Substitutions in a nanobody against a Gracilibacillus SLAP domain-containing protein

The surface this nanobody covers is a group of strands with a helix on one side and loops around the edge, mixing hydrophobic, small polar and charged side chains. It belongs to a SLAP domain-containing protein from Gracilibacillus, and the sequence shown may be a single domain. All structures and binding effects here are model predictions, so experiments could show something different.

Target sequence: MQRLFFEDAWNRTINDEDRLDIEKTFEQTKKDADDGVSFVPIRSAVNHRNDLLVTTLIHNFQSEAADLTNINIQLFQENKQITSQQIEETRLHLPAKTTMPWTFIFPKMGHENNSNVSISLKIGR

Starting nanobody: QLQLVESGGGLVQAGGSMRLSCAASRNIVYFVVGWHRQAPGKQRELVAKIQVLMIYYADSVKGRFTISRDNTKNTVYLQMNSLKVEDTAVYYCAAYDPNKMEYYWGQGTQVTVSS

The predicted pose of the binder on its target:
């Protein structure tokens, strides 16, 4: 049974409205099927440093843990890769059948925040 | 494969309202869904789309049109209010699978706004 897990920093800082949005999205996108690791972009934003922030649900649908602590994450607009980022993050270790919200940060890519174009995330390499 | 079937089009008086529906043949929760339109002699244009919580509207329809989805019915809606003659077009439902990078299109439904 797929579970939603909030990392400690998320639990301390998340407001009620955002928590409800994440919970509803989780209920709508969870599966009982084995389908590996998938990424569901929920929203995007730009911070004051002109970084592109993509808030995402990371689904580990596997019956085993997913080690995402050292990955290359690729950002696509439609079918075109617009950037990639090497991620080294010890907190990106997802237990079996576990979903976790995460915000991926793409430095200096704020100009790519374009609401009229669909986005997706994939693991490279 | 994904099949999309639009309904709800027809003739309406200017200032009126109409709701378009797009029924999908399977669960579309992972898809980016939207509405495009093509007026006679014009290029097809994006009207509205929804990707999870990210919603886009073309400037020409902001405040008048609302996109929504009901995942329990595998259906996407376009509520059109304060309709104008320039909204006359064939409206197409589209779904984009961001994982496979594939588009699926409906057959279109005619909306005609009379003065």
């Amino acid at each position: 049974m797929q579970r939603l897990f909030f990392e400690d920093a998320w639990n301390r800082t998340i407001n009620d409205e955002d928590r409800l949005d994440i919970e509803k999205t989780f209920e709508q996108t969870k599966k009982d099927a084995d389908d590996g690791v998938s990424f569901v972009p929920i929203r995007s934003a730009v911070n004051h440093r002109n970084d592109l922030l993509v808030t995402t649900l990371i689904h580990n649908f596997q019956s085993e843990a997913a080690d995402l602590t050292n990955i290359n994450i690729q950002l696509f607009q439609e079918n075109k890769q617009i950037t990639s980022q090497q991620i080294e993050e010890t907190r990106l270790h997802l237990p079996a059948k576990t979903t976790m919200p995460w915000t991926f940060i793409f430095p200096k890519m704020g100009h790519e925040n374009n609401s009229n174009v669909s986005i997706s995330l994939k693991i490279g390499r | 494969q994904l099949q999309l079937v639009e309904s709800g089009g027809g003739l309406v008086q200017a200032g009126g309202s109409m709701r378009l529906s797009c029924a999908a043949s399977r669960n579309i929760v992972y898809f980016v869904v939207g509405w495009h339109r093509q007026a006679p002699g014009k290029q097809r244009e994006l009207v509205a789309k929804i990707q999870v919580l990210m919603i886009y509207y073309a400037d020409s329809v902001k405040g008048r049109f609302t996109i929504s989805r009901d995942n329990t019915k595998n259906t996407v809606y376009l509520q059109m209010n304060s309709l104008k003659v320039e909204d006359t077009a064939v409206y197409y439902c589209a779904a984009y699978d961001p994982n496979k990078m594939e588009y699926y299109w409906g057959q279109g439904t005619q909306v005609t706004v009379s003065s």

Residues are numbered sequentially along each chain, not by an antibody scheme. Each step is made on the running best and compared with it, beginning with the starting nanobody.

Step 1. L53R+Y56Q ranks far lower and is dropped. In the binder's CDR2, Leu53 lies against target Asp21 and Ile42, and Tyr56 against target Ser115 and Asn116. The variant cannot be placed reliably on the target, so there are no new contacts to read. Trading two packing side chains for flexible polar ones may undermine the loop, but their effects cannot be separated.

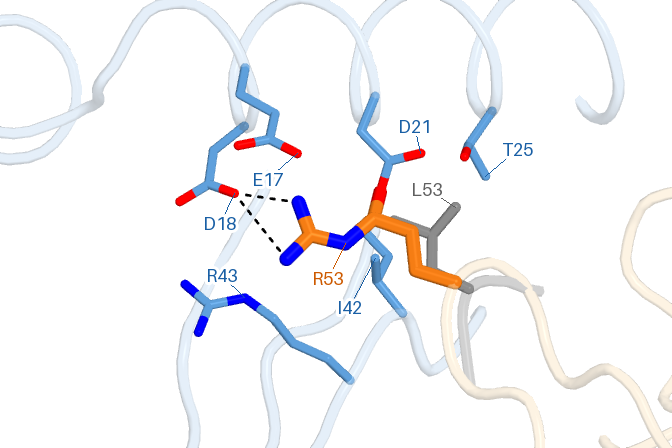
L53R, with the old side chain in gray, the new one in orange, and target residues including Asp21, Ile42 and Arg43 in blue. The close-ups each come from a single predicted structure, whose polar contacts are dashed; the text goes by what most predictions agree on, which may be fewer bonds.

Step 2. Y103R is predicted to be neutral and is not kept. Tyr103, in CDR3, touches and hydrogen-bonds to target Glu78, whereas arginine forms a salt bridge with it. Elsewhere, binder Asn71 gains a hydrogen bond to target Gln28, and binder Lys49 loses one to target Ser118. The exchanges appear to balance.

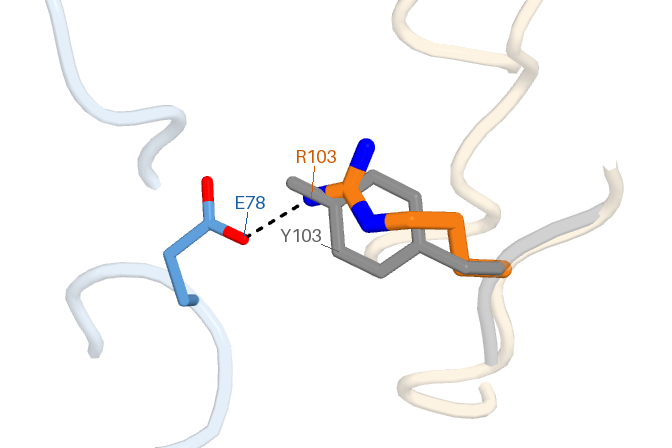
Y103R beside target Glu78.

Step 3. Y30G leaves predicted affinity about level, and the running best stands. Tyr30, in CDR1, rests on target Thr29 and Val40 and hydrogen-bonds to the Thr29 backbone. Glycine makes no lasting contact, which suggests that these interactions contribute little overall.

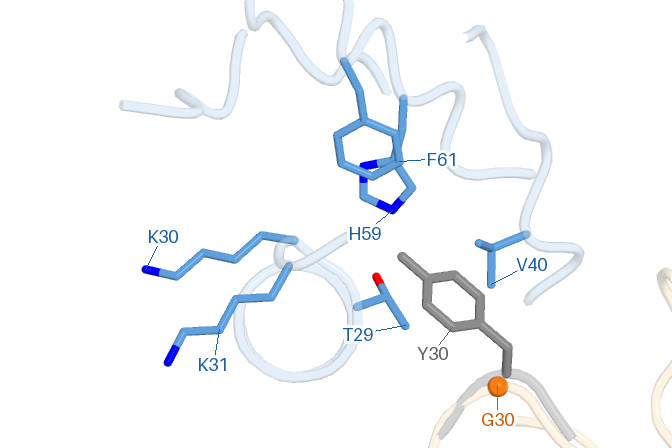
Y30G near target Thr29, Val40, His59 and Phe61.

Step 4. L53F+Y96F comes out behind in the prediction and is discarded. Binder Phe53 keeps leucine's contacts with target Asp21 and Ile42. In CDR3, Phe96 still meets target Glu78 and Ser118 but lacks tyrosine's hydrogen bond to the Glu78 backbone. Binder Tyr30 also loses target Thr29, and binder Val52 loses target Thr25. The missing hydroxyl, the added bulk at 53, or both could be responsible.

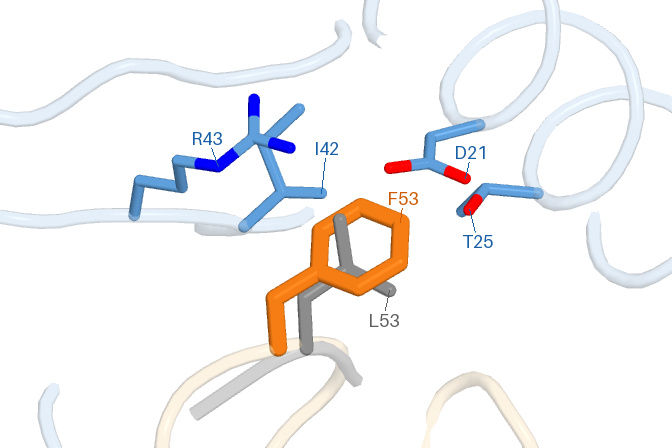
L53F among target Asp21, Thr25, Ile42 and Arg43.

Step 5. Y30F ranks about the same and is not adopted. The ring stays against target Thr29 and Val40 and also reaches Asp32, while the hydrogen bond to the Thr29 backbone disappears. As with glycine, that bond seems dispensable.

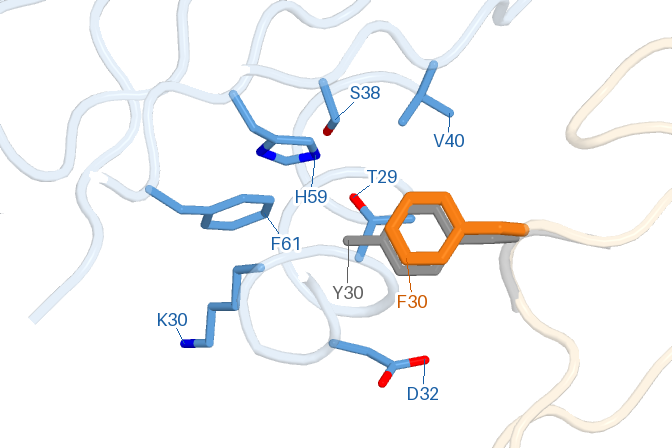
Y30F with target residues including Thr29, Asp32 and Val40.

Step 6. With Y56T, predicted affinity falls, so tyrosine stays. Threonine hydrogen-bonds to the backbone of target Ser115 but gives up the ring's packing against Ser115 and Asn116. Binder Lys49 gains a bond to the target's Val117 backbone, and binder Met54 loses contact with target Pro41. The new bonds apparently cannot replace a broad ring covering this loop.

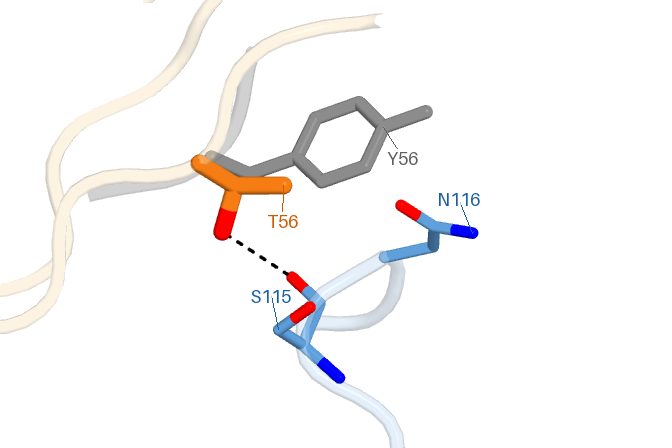
Y56T next to target Ser115 and Asn116.

Step 7. The predicted effect of Y103M is negative, and the starting nanobody remains the running best. Methionine has no hydrogen-bond donor for target Glu78 and finds no stable partner. Binder Lys49 and Tyr96 also lose interactions with target Ser118, as does binder Val52 with target Thr25. Since tyrosine and arginine perform alike, position 103 probably needs a donor facing the carboxylate.

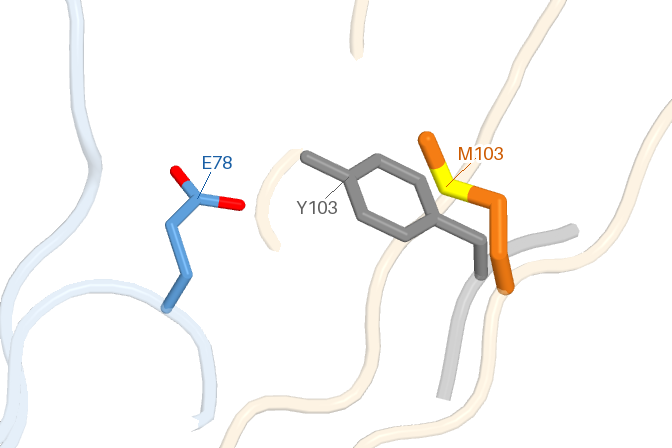
Y103M beside target Glu78.

Step 8. V32A ranks higher and becomes the running best. Val32, in CDR1, sits against target Ser118, which alanine only grazes. Binder Pro98 now meets target Ser120 and binder Asn71 hydrogen-bonds to target Gln28, although binder Val52 loses target Thr25. A smaller side chain may let the neighbouring loops settle more comfortably.

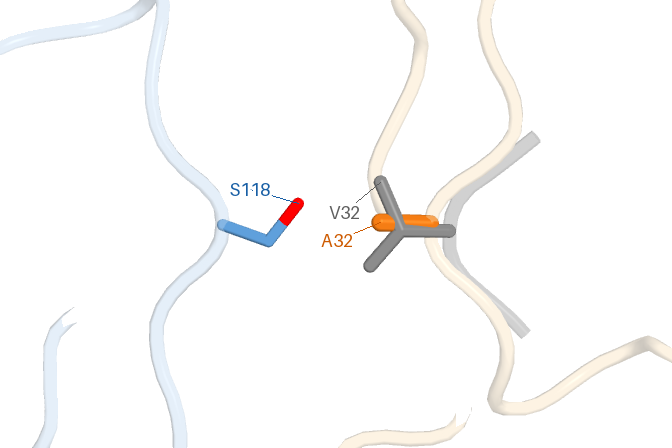
V32A facing target Ser118.

Step 9. V52L+L53G is predicted to be strongly deleterious and is dropped. Binder Leu52 reaches target Thr25 and Val40 as well as Ile42, valine's only partner. Gly53, however, hardly reaches Ile42, where Leu53 in the running best contacts both Asp21 and Ile42 and shares a backbone-to-backbone hydrogen bond with the latter. Lost packing and a looser CDR2 are plausible causes, though crowding by Leu52 cannot be excluded.

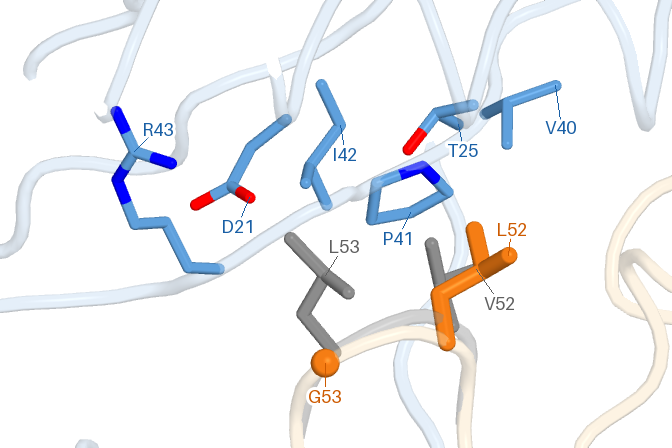
V52L+L53G with target residues including Asp21, Thr25, Val40 and Ile42.

Step 10. Y30N makes no appreciable difference to the prediction and is not carried forward. In the running best, binder Tyr30 touches target Thr29, Asp32 and Val40 and hydrogen-bonds to Asp32. Asparagine keeps only the hydrogen bond, again suggesting that the ring is optional.

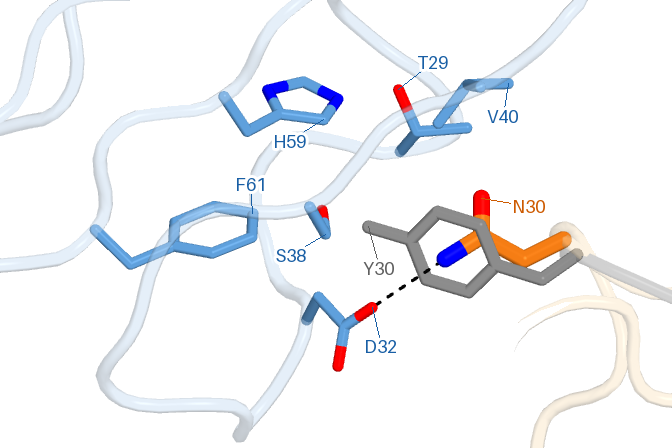
Y30N near target Thr29, Asp32 and Val40.

Step 11. Predicted affinity falls sharply with Q51N, so glutamine is retained. Gln51, in CDR2, lies against target Ser118 and hydrogen-bonds to the Ile119 backbone. With asparagine, the model finds no trustworthy binding arrangement. The same amide on a chain one methylene shorter probably cannot reach that backbone.

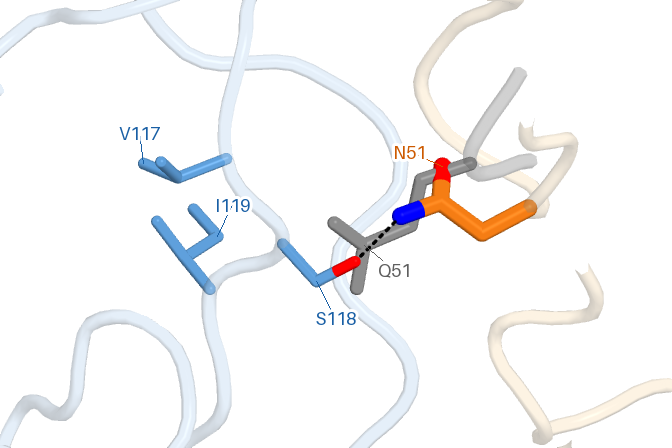
Q51N alongside target Val117, Ser118 and Ile119.

Step 12. N99R+Y103R comes out ahead in the prediction, and both substitutions join V32A in the running best. In CDR3, Arg99 keeps the hydrogen bond from its backbone to target Lys122 and adds salt bridges to target Asp32 and Asp34. Binder Arg103 pairs with target Glu78. Binder Leu53 and Pro98 lose their packing against target Ile42 and Ser120, respectively. Y103R alone is neutral in step 2, which points toward Arg99, but that comparison lacks V32A and does not settle the credit.

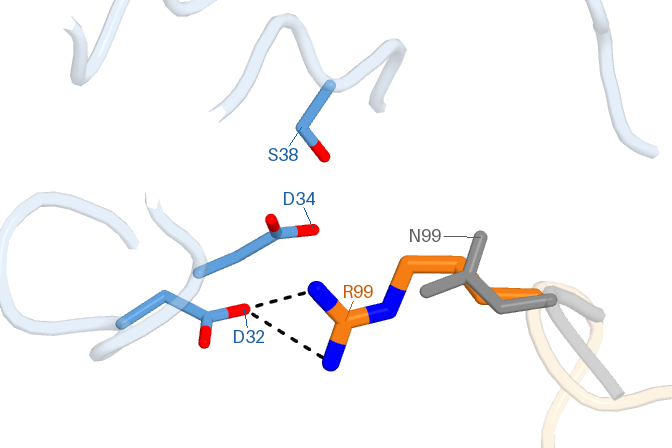
N99R with target Asp32, Asp34 and Ser38.

Step 13. Y96H is predicted to be beneficial and enters the running best. Like tyrosine, histidine contacts target Glu78 and Ser118 and hydrogen-bonds to Asn79, but it exchanges the bond to the Glu78 backbone for one to Ser118. Binder Ala32 and Leu53 come against target Ser118 and Ile42, respectively, and the backbone of binder Met101 bonds to target Asn79. The compact polar ring seems a better fit between these small polar residues.

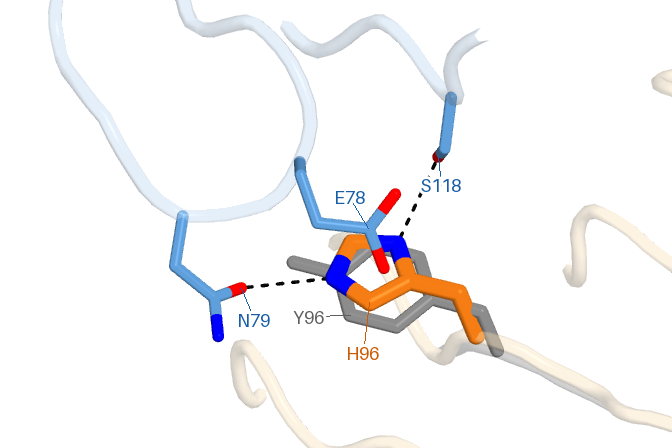
Y96H among target Glu78, Asn79 and Ser118.

Step 14. L53E+R99E ranks lower and is set aside. Binder Glu53 keeps contact with target Ile42, makes a backbone hydrogen bond with it and forms a salt bridge with target Arg43, but it also sits near the like charge of Asp21. Binder Glu99 retains the backbone bond to target Lys122 and loses the bridges to Asp32 and Asp34. Either acid could be a poor match for the nearby aspartates.

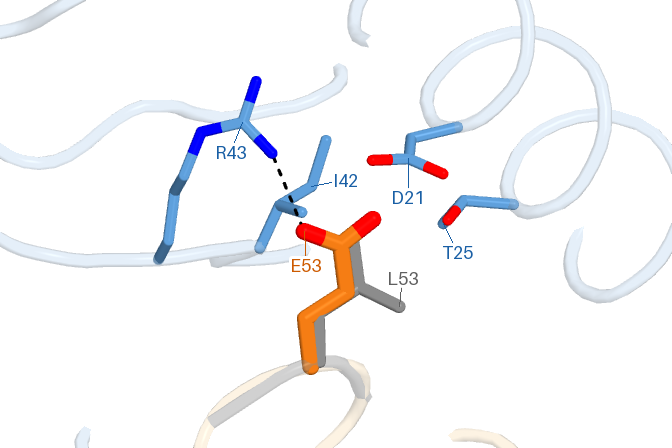
L53E among target Asp21, Thr25, Ile42 and Arg43.

Step 15. For V29N+Q51H the predicted effect is strongly negative, and neither is kept. In CDR1, Asn29 replaces valine's contact with target Gln28 by a hydrogen bond to its backbone. Binder His51 only brushes target Ser118 and Ile119, without the Ile119 backbone bond. Binder Tyr30 and Lys49 also lose target Thr29 and Asn116, respectively. Step 11 makes position 51 the likelier cause, though V29N is not tested alone.

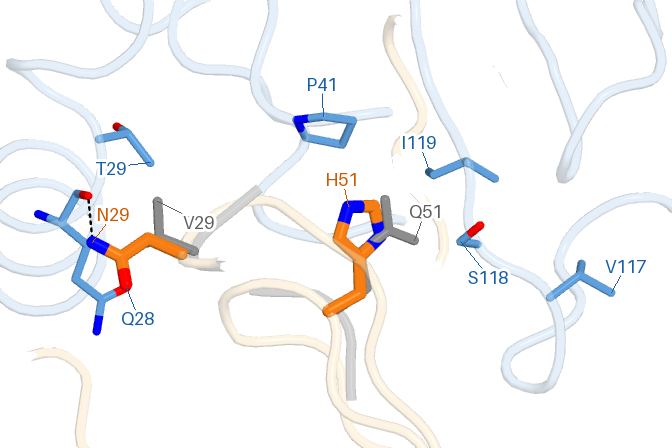
V29N+Q51H with target residues including Gln28, Ser118 and Ile119.

Step 16. Y56L comes out behind in the prediction, leaving the running best unchanged. Leucine touches target Asn114 instead of Ser115 and Asn116, while binder Lys49 gains a hydrogen bond to the target's Ser115 backbone. Together with Y56T, this suggests that the loop favors tyrosine's flat ring over a smaller side chain, whether polar or hydrophobic.

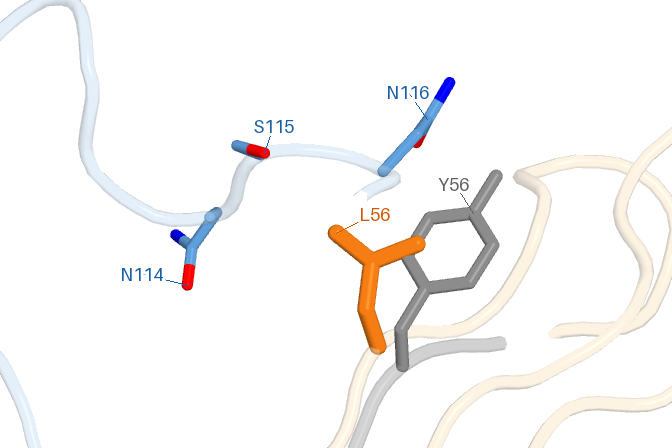
Y56L next to target Asn114, Ser115 and Asn116.

The best design overall is V32A+Y96H+N99R+Y103R. It ranks far higher than the starting nanobody, and its interface is predicted with confidence.

Final sequence: QLQLVESGGGLVQAGGSMRLSCAASRNIVYFAVGWHRQAPGKQRELVAKIQVLMIYYADSVKGRFTISRDNTKNTVYLQMNSLKVEDTAVYYCAAHDPRKMERYWGQGTQVTVSS

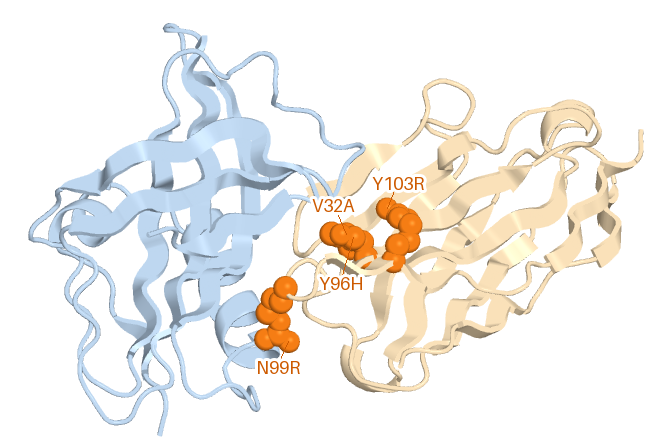
The final complex, with the target in pale blue, the binder in pale orange, and side chains that differ from the start as orange spheres.

The predictions favor a binder whose CDR2 holds the target's strands and the adjoining loop. That means Gln51 reaching the backbone of target Ile119, hydrophobic Val52, Leu53 and Met54 around target Ile42, and Tyr56 across target Ser115 and Asn116. In CDR3, they favor histidine at 96 for target Asn79 and Ser118, and arginine at 99 for target Asp32 and Asp34, together with a hydrogen-bond donor at 103 for target Glu78. In CDR1, alanine is preferred to valine at 32, while position 30 tolerates glycine, phenylalanine or asparagine.

On the binder, the predictions argue against shortening Gln51, replacing the ring at 56 with a smaller side chain, or leaving 103 without a donor. Replacing Leu53 and placing an acid at 99 also look unfavorable, although that evidence comes only from paired substitutions.